# Shaping a Nanobody Interface on a Polyphosphate Kinase

Target, polyphosphate kinase from Flavobacteriaceae (possibly one domain of it): MALITKKEYNRDLSWLRFNHRVLQEAADDRNPLVERLKFLAIFSSNLDEFFKVRVSEIRKIKELDKPLRKKLITKPNRLLAKIKTQVDLQQKEFGKIFYTILLPALEKEDIFFKNIHELNDEGLAFAKAYYKKSQTPF

Starting nanobody, with residues numbered sequentially along the chain: QVQLVESGGGLVQAGGSLRLSCAASGFTGLPMEYAWYRQAPGKEREWVAAIDGLRGDTKYADSVKGRFTISRDNAKNTVYLQMNSLKPEDTAVYYCYVYGLLDYWGQGTQVTVSA

The two are predicted to dock like this:
């Protein structure tokens, strides 16, 4: 079991800043609408993977006996709190971008949605469909 | 499982050129950065060049600026290092590195520049 270094602690926070940059590309009206939808899908997929890999590992370390846990990471609760704060902020921003910028733009392009209540599942499926179309180049 | 496979190394005379390739497979998500590092015999591994994963901005070590160019092809999931005006001091094992959620290193490819 490898020791958690200061470099790894900074890495999780740096990664969240990177994913925020991905989210910001979706809000940038210099990007075409299709590209902005792709950036939202990438943001969501990246965040899911972050939770599966990094947050899961920090939670497992937190459950270890104190002497062993201290060898691995010195403040797992503080790190998780910082992660939660950033993720909460970014998820609120995601919602604002999707519902207040991208959804109205899609409606102007004659891409109709039945109502906002139905959009949670259909909107996500729509964004994922755009993302899958774009994965072949990358 | 992510694999990085370098190719394009070899023996070349000073002043010559080589193009290194790094083919990535098994990759999920968007990496933060792609980079090349090198390690000469008896020396520590050193950074050579990097390209940003989002917008593709490039950075170079001073020792290679103007001679080396890092690039990527997103469709092929491949990163390149074009090395021009090679010097004997460029002799090293060159490693592909991907920085993202996790670190990934290639196995390395030997570049030897003869006088």
């Amino acid at each position: 079991m490898a020791l958690i270094t200061k470099k790894e602690y900074n890495r999780d926070l740096s990664w969240l800043r990177f994913n925020h940059r991905v989210l910001q590309e979706a809000a940038d009206d210099r990007n075409p609408l299709v590209e902005r939808l792709k950036f939202l899908a990438i943001f969501s997929s990246n965040l899911d993977e972050f939770f599966k890999v990094r947050v899961s590992e920090i939670r497992k370390i937190k459950e270890l006996d104190k002497p062993l846990r201290k060898k691995l990471i010195t403040k797992p609760n503080r790190l998780l709190a910082k992660i939660k704060t950033q993720v909460d902020l970014q998820q609120k921003e995601f919602g604002k971008i999707f519902y207040t910028i991208l959804l109205p733009a899609l409606e102007k392009e004659d891409i109709f949605f039945k109502n906002i209540h139905e959009l949670n599942d259909e909107g996500l499926a729509f964004a994922k469909a755009y993302y899958k179309k774009s994965q072949t180049p990358f | 499982q992510v694999q990085l496979v370098e190719s394009g190394g070899g023996l070349v005379q000073a002043g010559g050129s080589l193009r290194l390739s790094c083919a990535a497979s098994g990759f999920t998500g968007l990496p933060m950065e792609y980079a090349w590092y090198r390690q000469a015999p008896g020396k520590e591994r050193e950074w050579v060049a990097a390209i940003d994963g989002l917008r593709g901005d490039t950075k170079y070590a001073d020792s290679v600026k103007g001679r080396f160019t890092i690039s990527r092809d997103n469709a092929k999931n491949t990163v390149y290092l074009q090395m021009n005006s090679l010097k004997p001091e460029d002799t090293a094992v060159y490693y592909c590195y991907v920085y993202g959620l996790l670190d990934y290193w290639g196995q390395g490819t030997q570049v030897t520049v003869s006088a």

Both the interfaces and the changes in binding described here are computed by a model, not measured in the laboratory.

## CDR1 and CDR2 at the nonpolar surface

The first variant carries one swap in CDR1, phenylalanine in place of Met32, and its predicted binding is level with the parent's. Met32 lies against the target's Ser14, Trp15 and Phe18. Phenylalanine keeps Trp15 and Phe18, gives up Ser14 and reaches the target's Asn19 and Val22. One nonpolar side chain replaces another, which may be why little changes. The parent stays as it is, with Met32.

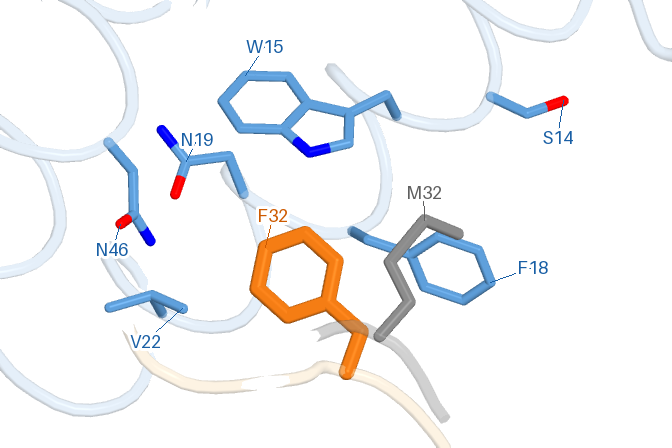
Phenylalanine in place of Met32, with the old side chain in gray, the new one in orange and target residues including Trp15, Phe18 and Val22 in blue. Throughout, dashed lines are the polar contacts of just the one model drawn; the discussion ignores those that don't recur across predictions.

The next variant makes two swaps, isoleucine in place of Leu30 in CDR1 and phenylalanine in place of Leu54 in CDR2, and is predicted to bind worse. In the parent, Leu30 touches the target's Phe18 and its backbone hydrogen-bonds to Asn46, while Leu54 sits among Phe18, Arg21, Val22, Glu25 and Phe39. The model cannot place the variant reliably, so its contacts explain nothing, and the two swaps cannot be told apart. Both leucines stay.

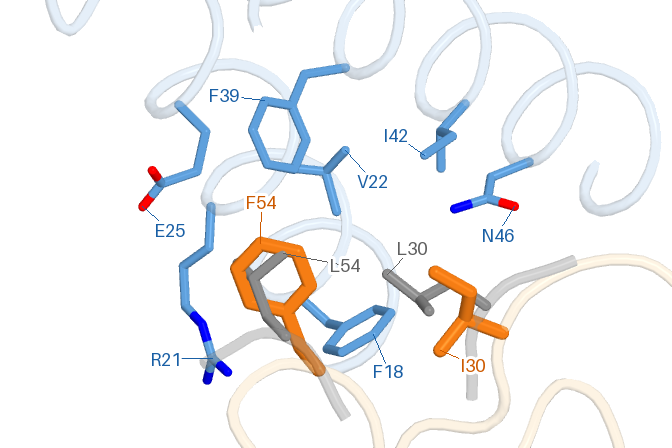
Phenylalanine in place of Leu54 and isoleucine in place of Leu30, near target residues including Phe18, Val22 and Phe39.

## The end of CDR3

Here arginine takes the place of Leu102 in CDR3, and the modelled interaction gets stronger. Leu102 offers the target only a backbone hydrogen bond to Arg11. Arginine loses that bond but forms a salt bridge with the target's Glu57 and lies against Val53. Elsewhere, the binder's Thr28 gains a hydrogen bond to Glu49, and Tyr97 gains one to Arg11. The likely reason is charge: a positive side chain now meets a negative one. Arg102 joins the parent.

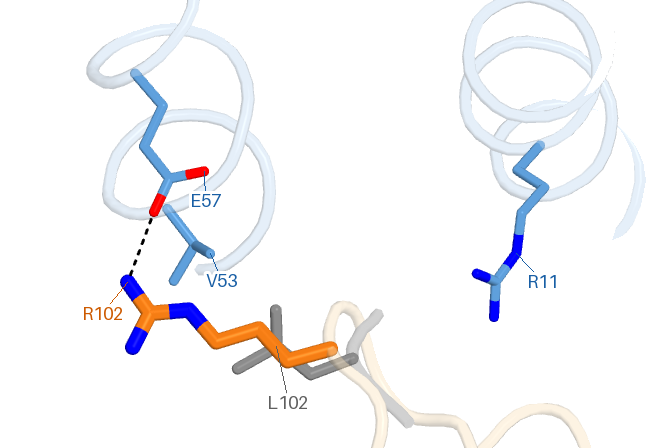
Arginine in place of Leu102, with the target's Arg11, Val53 and Glu57.

## CDR1 and CDR2 around the target's Phe18 and Arg21

Phenylalanine in place of Met32 returns, now together with glutamate in place of Asp52 in CDR2. This pair is far less likely to bind, by the model. Phe32 touches the target's Phe18 but no longer Trp15. Glu52 keeps the salt bridge that Asp52 makes with the target's Arg21, so loss of charge is not the problem. Elsewhere, the binder's Arg55 loses its salt bridge with Asp28, and Tyr97 its hydrogen bond to Arg11. The pair alone does not show which swap costs more, and the parent keeps Met32 and Asp52.

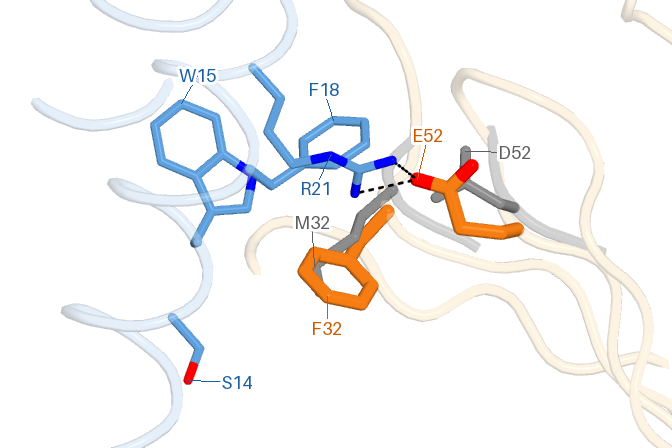
Phenylalanine in place of Met32 and glutamate in place of Asp52, with target residues including Trp15, Phe18 and Arg21.

Two CDR1 swaps follow, glutamine in place of Thr28 and tyrosine in place of Pro31, and together they are expected to reduce affinity. Thr28 hydrogen-bonds to the target's Glu49 through its side chain and to Ser45 through its backbone; Gln28 holds no lasting contact. Residue 31 only grazes the target's Phe18, before and after. The neighboring Phe27 gains contacts with Asn46 and Glu49, but Arg55 loses its salt bridge with Asp28. The lost polar contacts at position 28 may contribute, though Tyr31 cannot be cleared. The parent is unchanged.

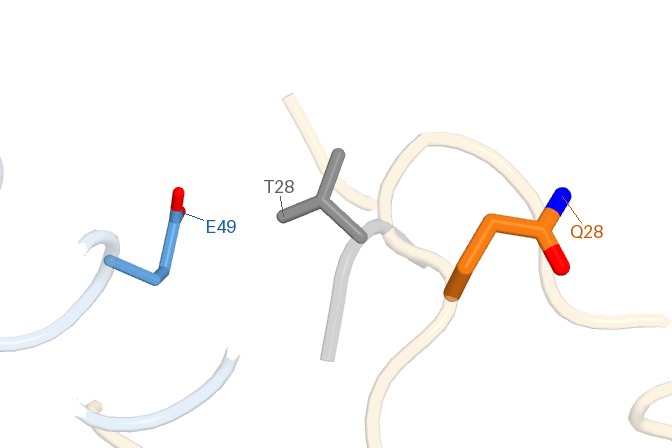
Glutamine in place of Thr28, beside the target's Glu49.

Phenylalanine in place of Met32 is now tried alone in the parent carrying Arg102, and it is inferior by the score. The aromatic ring keeps Trp15 and Phe18 and adds the target's Asn19 and Val22, so its own contacts do not explain the result. Around it, Arg102 moves off Val53 and Tyr97 loses its hydrogen bond to Arg11, while other contacts with Arg11 appear. Met32 remains in the parent.

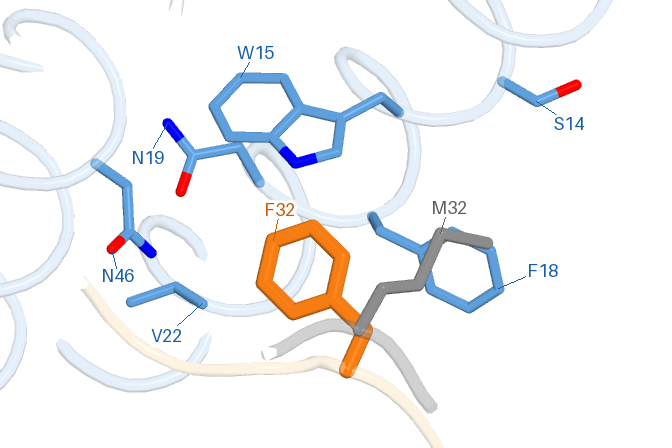
Phenylalanine in place of Met32, with target residues including Trp15, Phe18, Asn19 and Val22.

The following variant pairs isoleucine in place of Leu54 with leucine in place of Gly100 in CDR3, and the modelled interaction gets weaker. Ile54 keeps most of Leu54's nonpolar surroundings, losing only the target's Phe39. At position 100, the glycine's backbone hydrogen bond to Trp15 disappears, and Leu100 puts nothing lasting in its place. Arg102 also leaves Val53. A bulkier residue at 100 may disturb the loop, but the pair does not prove it. Neither swap is kept.

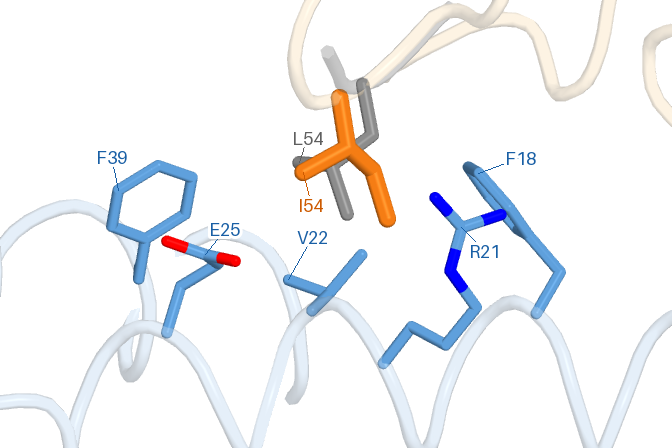
Isoleucine in place of Leu54, with target residues including Phe18, Val22 and Phe39.

Next come alanine in place of Gly29 and phenylalanine in place of Met32, side by side in CDR1, and this variant is predicted to bind better. Gly29 hardly meets the target's Asn46, whereas Ala29 rests on both Asn46 and Glu49. Phe32 again spans Trp15, Phe18, Asn19 and Val22. The whole pose shifts: Leu30 and Leu54 leave Phe18, while Tyr99 reaches it and Arg55 settles against Glu25. Phenylalanine alone does worse in this same parent, so alanine makes the difference beside it, perhaps through its small nonpolar methyl group. Alanine by itself is untested. Both swaps enter the parent.

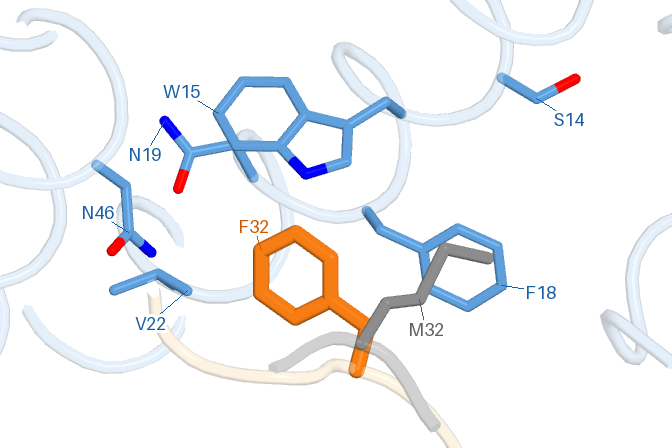
Phenylalanine in place of Met32, with target residues including Trp15, Phe18, Asn19 and Val22.

Glutamate in place of Asp52 is now made alone, and the variant is predicted to bind far worse. The salt bridge with the target's Arg21 survives, yet Phe32 loses Asn19 and Val22, and Arg55 loses its packing against Glu25. Leu30 and Leu54 return to Phe18 without making up the difference. Since the charge is the same, glutamate's extra length is the likely trouble, at least beside Phe32. Asp52 stays.

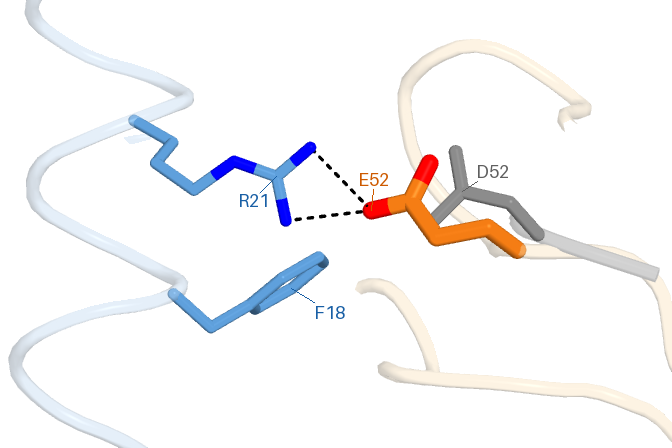
Glutamate in place of Asp52, with the target's Phe18 and Arg21.

The same glutamate is then combined with proline in place of Phe32, and by the model this variant binds about as well as the parent. Pro32 still touches Trp15 and Phe18 but not Asn19 or Val22, and Glu52 again pairs with Arg21. Arg55 loses its salt bridge with Asp28. Glutamate's penalty thus seems to depend on its neighbor at 32, possibly because the smaller proline leaves more room. With no gain, Phe32 and Asp52 are retained.

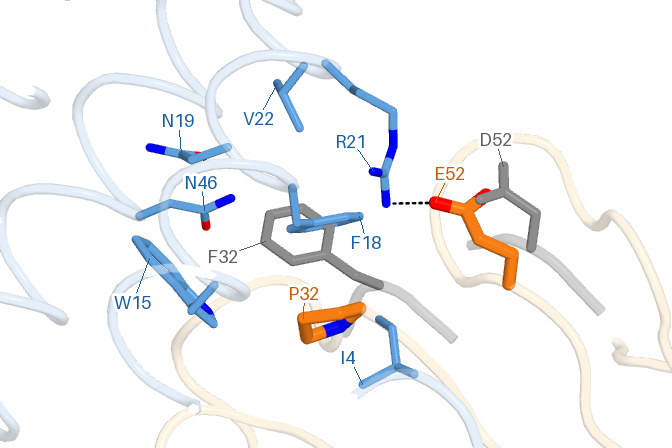
Proline in place of Phe32 and glutamate in place of Asp52, with target residues including Trp15, Phe18 and Arg21.

## Tyr34, Asp52 and the CDR3 loop

Leucine in place of Tyr34, in CDR1, is expected to reduce affinity. Neither side chain has a lasting contact with the target, and the one recorded change nearby is a gain, Leu101 touching Arg54. The interface therefore does not explain the drop; an effect within the nanobody is possible but not shown. Tyr34 stays.

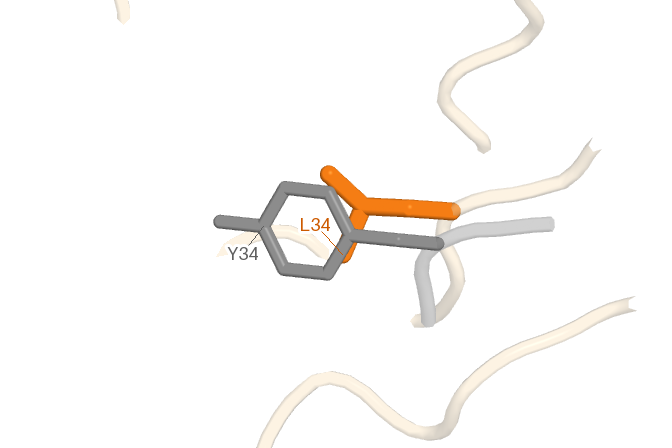
Leucine in place of Tyr34, with no target residue close enough to be drawn.

In CDR3, isoleucine in place of Tyr99 makes the variant less likely to bind, by the model. Tyr99 lies against the target's Ala2, Arg11 and Phe18, and its side chain hydrogen-bonds to the backbone of Trp15. Ile99 merely brushes Arg11. The pose shifts, and Phe32 loses Asn19 and Val22. Isoleucine has neither an aromatic ring nor a hydroxyl, which plausibly accounts for the loss. The parent keeps Tyr99.

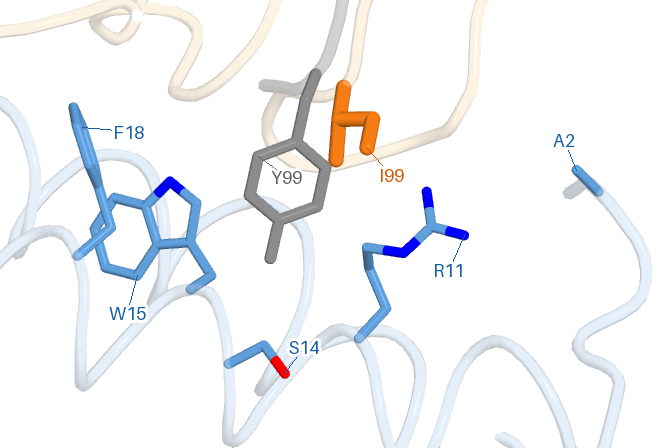
Isoleucine in place of Tyr99, with target residues including Ala2, Arg11, Trp15 and Phe18.

Two swaps come together in the next variant, phenylalanine in place of Asp52 and serine in place of Tyr97, and the modelled interaction becomes far weaker. Asp52 holds the salt bridge with the target's Arg21, which uncharged phenylalanine cannot form; Tyr97 has only a marginal contact with Ala2. The variant has no dependable predicted placement. Losing the charge pair is a reasonable suspect, but the swaps are not separated. Both original residues remain.

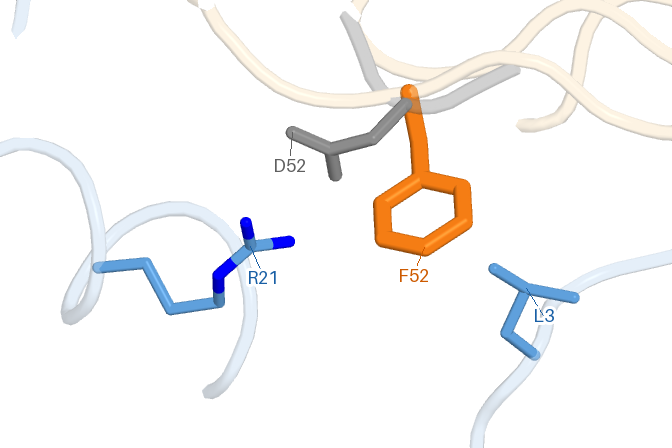
Phenylalanine in place of Asp52, laid onto the earlier design's pose, with the target's Leu3 and Arg21.

Proline in place of Arg102 is far inferior by the score. In the parent, Arg102 forms a salt bridge with the target's Glu57 and a backbone hydrogen bond to Arg11, despite lying near the like charge of Arg54. Proline has no charge to offer Glu57, a likely part of the loss, although the model gives no trustworthy interface for the variant. Arg102 is kept.

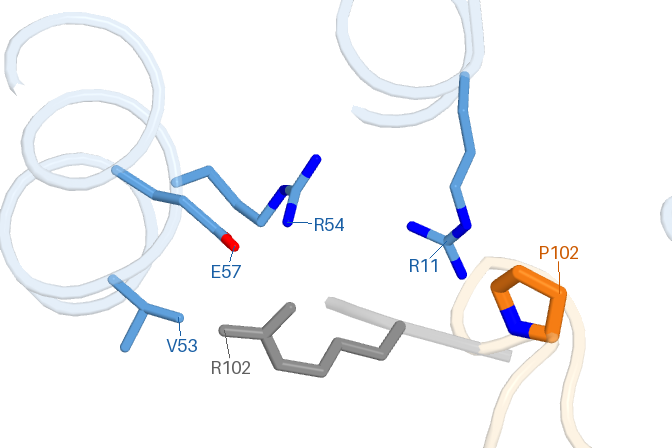
Proline in place of Arg102, laid onto the earlier design's pose, with the target's Arg11, Val53, Arg54 and Glu57.

Methionine in place of Leu101 and glutamine in place of Arg102 are tested as a pair, and together they are predicted to bind far worse. Met101 still lies among Trp15, Glu49, Phe50 and Val53, and adds Arg54, but its backbone hydrogen bond to Arg11 is gone. Gln102 keeps its own backbone bond to Arg11 and loses the salt bridge with Glu57, as expected of a neutral side chain. How the cost divides between them is unknown. Leu101 and Arg102 stay.

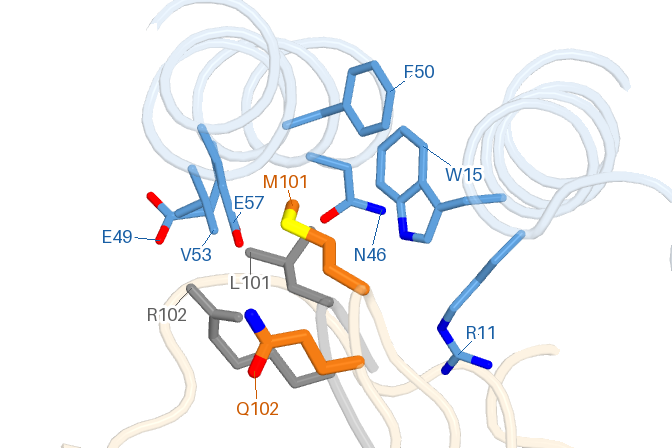
Methionine in place of Leu101 and glutamine in place of Arg102, with target residues including Arg11, Trp15, Phe50 and Glu57.

## Thr28, Leu54 and Leu101

Serine in place of Thr28 leaves the predicted affinity essentially unchanged. Both side chains hydrogen-bond to the target's Glu49 and rest against it. They are small and share a hydroxyl, which fits the even result. The parent keeps Thr28.

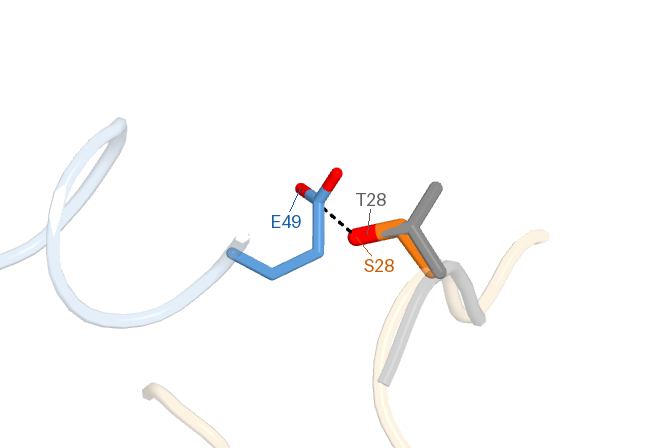
Serine in place of Thr28, beside the target's Glu49.

Lysine in place of Thr28 is then joined by isoleucine in place of Leu54, and the pair is expected to enhance affinity. Lys28 gives up the hydrogen bond but still lies against Glu49, where its positive charge may suit the negative residue. Ile54 keeps Leu54's contacts with Arg21 and Val22, and Leu101 gains Arg54. The share owed to each swap is unresolved. Both are carried forward.

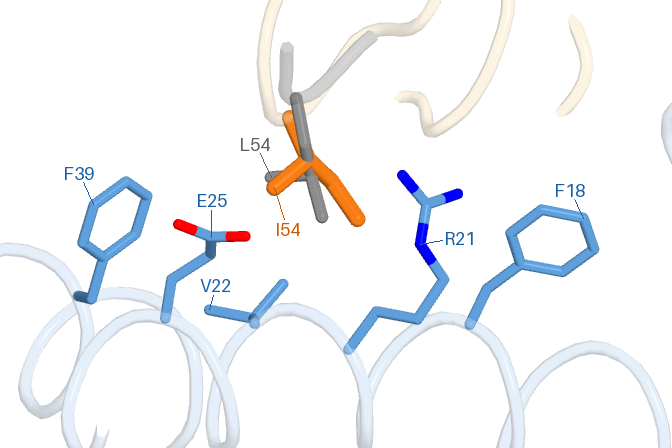
Isoleucine in place of Leu54, with target residues including Arg21, Val22 and Phe39.

Arginine in place of Leu101 is predicted to bind far worse. Leu101 nestles among the target's Trp15, Glu49, Phe50, Val53 and Arg54, and its backbone hydrogen-bonds to Arg11. The model finds no reliable placement for the variant. A charged side chain probably suits this largely nonpolar site poorly, with Arg54 close by. Leu101 stays.

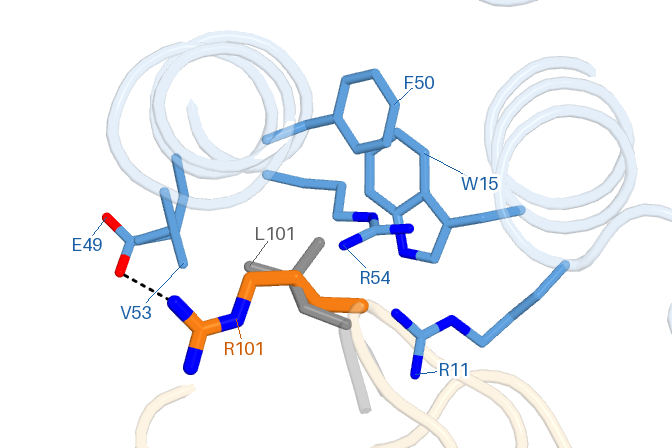
Arginine in place of Leu101, with target residues including Trp15, Phe50, Val53 and Arg54.

The best design overall is therefore the parent carrying Lys28, Ala29, Phe32, Ile54 and Arg102, predicted to bind far better than the starting nanobody.

Final nanobody: QVQLVESGGGLVQAGGSLRLSCAASGFKALPFEYAWYRQAPGKEREWVAAIDGIRGDTKYADSVKGRFTISRDNAKNTVYLQMNSLKPEDTAVYYCYVYGLRDYWGQGTQVTVSA

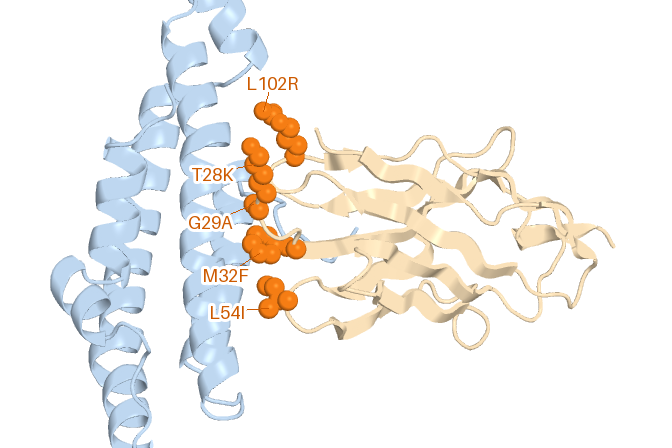
The whole final complex, with the target in pale blue, the binder in pale orange and the side chains that differ from the start as orange spheres.

## What this target wants from a binder

The predictions favor a CDR3 that combines nonpolar, aromatic and charged side chains. Position 101 wants leucine among Trp15, Phe50 and Val53; arginine there is strongly disfavored. Position 102 wants arginine to pair with Glu57; proline costs a great deal, as does glutamine when it arrives with Met101. Position 99 favors tyrosine over isoleucine. Gly100 is best left alone, though leucine there was tried only alongside Ile54.

In CDR2, position 52 favors a short acidic side chain facing Arg21. Glutamate keeps the charge pair yet is costly beside Phe32, and tolerated with Pro32. Phenylalanine fared badly there, but alongside Ser97. Position 54 accepts leucine or isoleucine near Val22, while phenylalanine remains doubtful because it came with Ile30. Arg55 and Asp103, never varied, pair with Glu25 and Arg11 in the final model.

In CDR1, phenylalanine at 32 suits Trp15 and Phe18 when alanine sits at 29, but not with glycine there once Arg102 is present. Near Glu49, position 28 takes threonine or serine equally, and lysine does well together with Ile54. Tyr34 is worth keeping even though it makes no lasting contact.

The broader lesson is to match charge at the rim, keep the center nonpolar, and avoid judging a swap by its own contacts alone: several variants here keep or gain contacts and are still predicted to bind worse.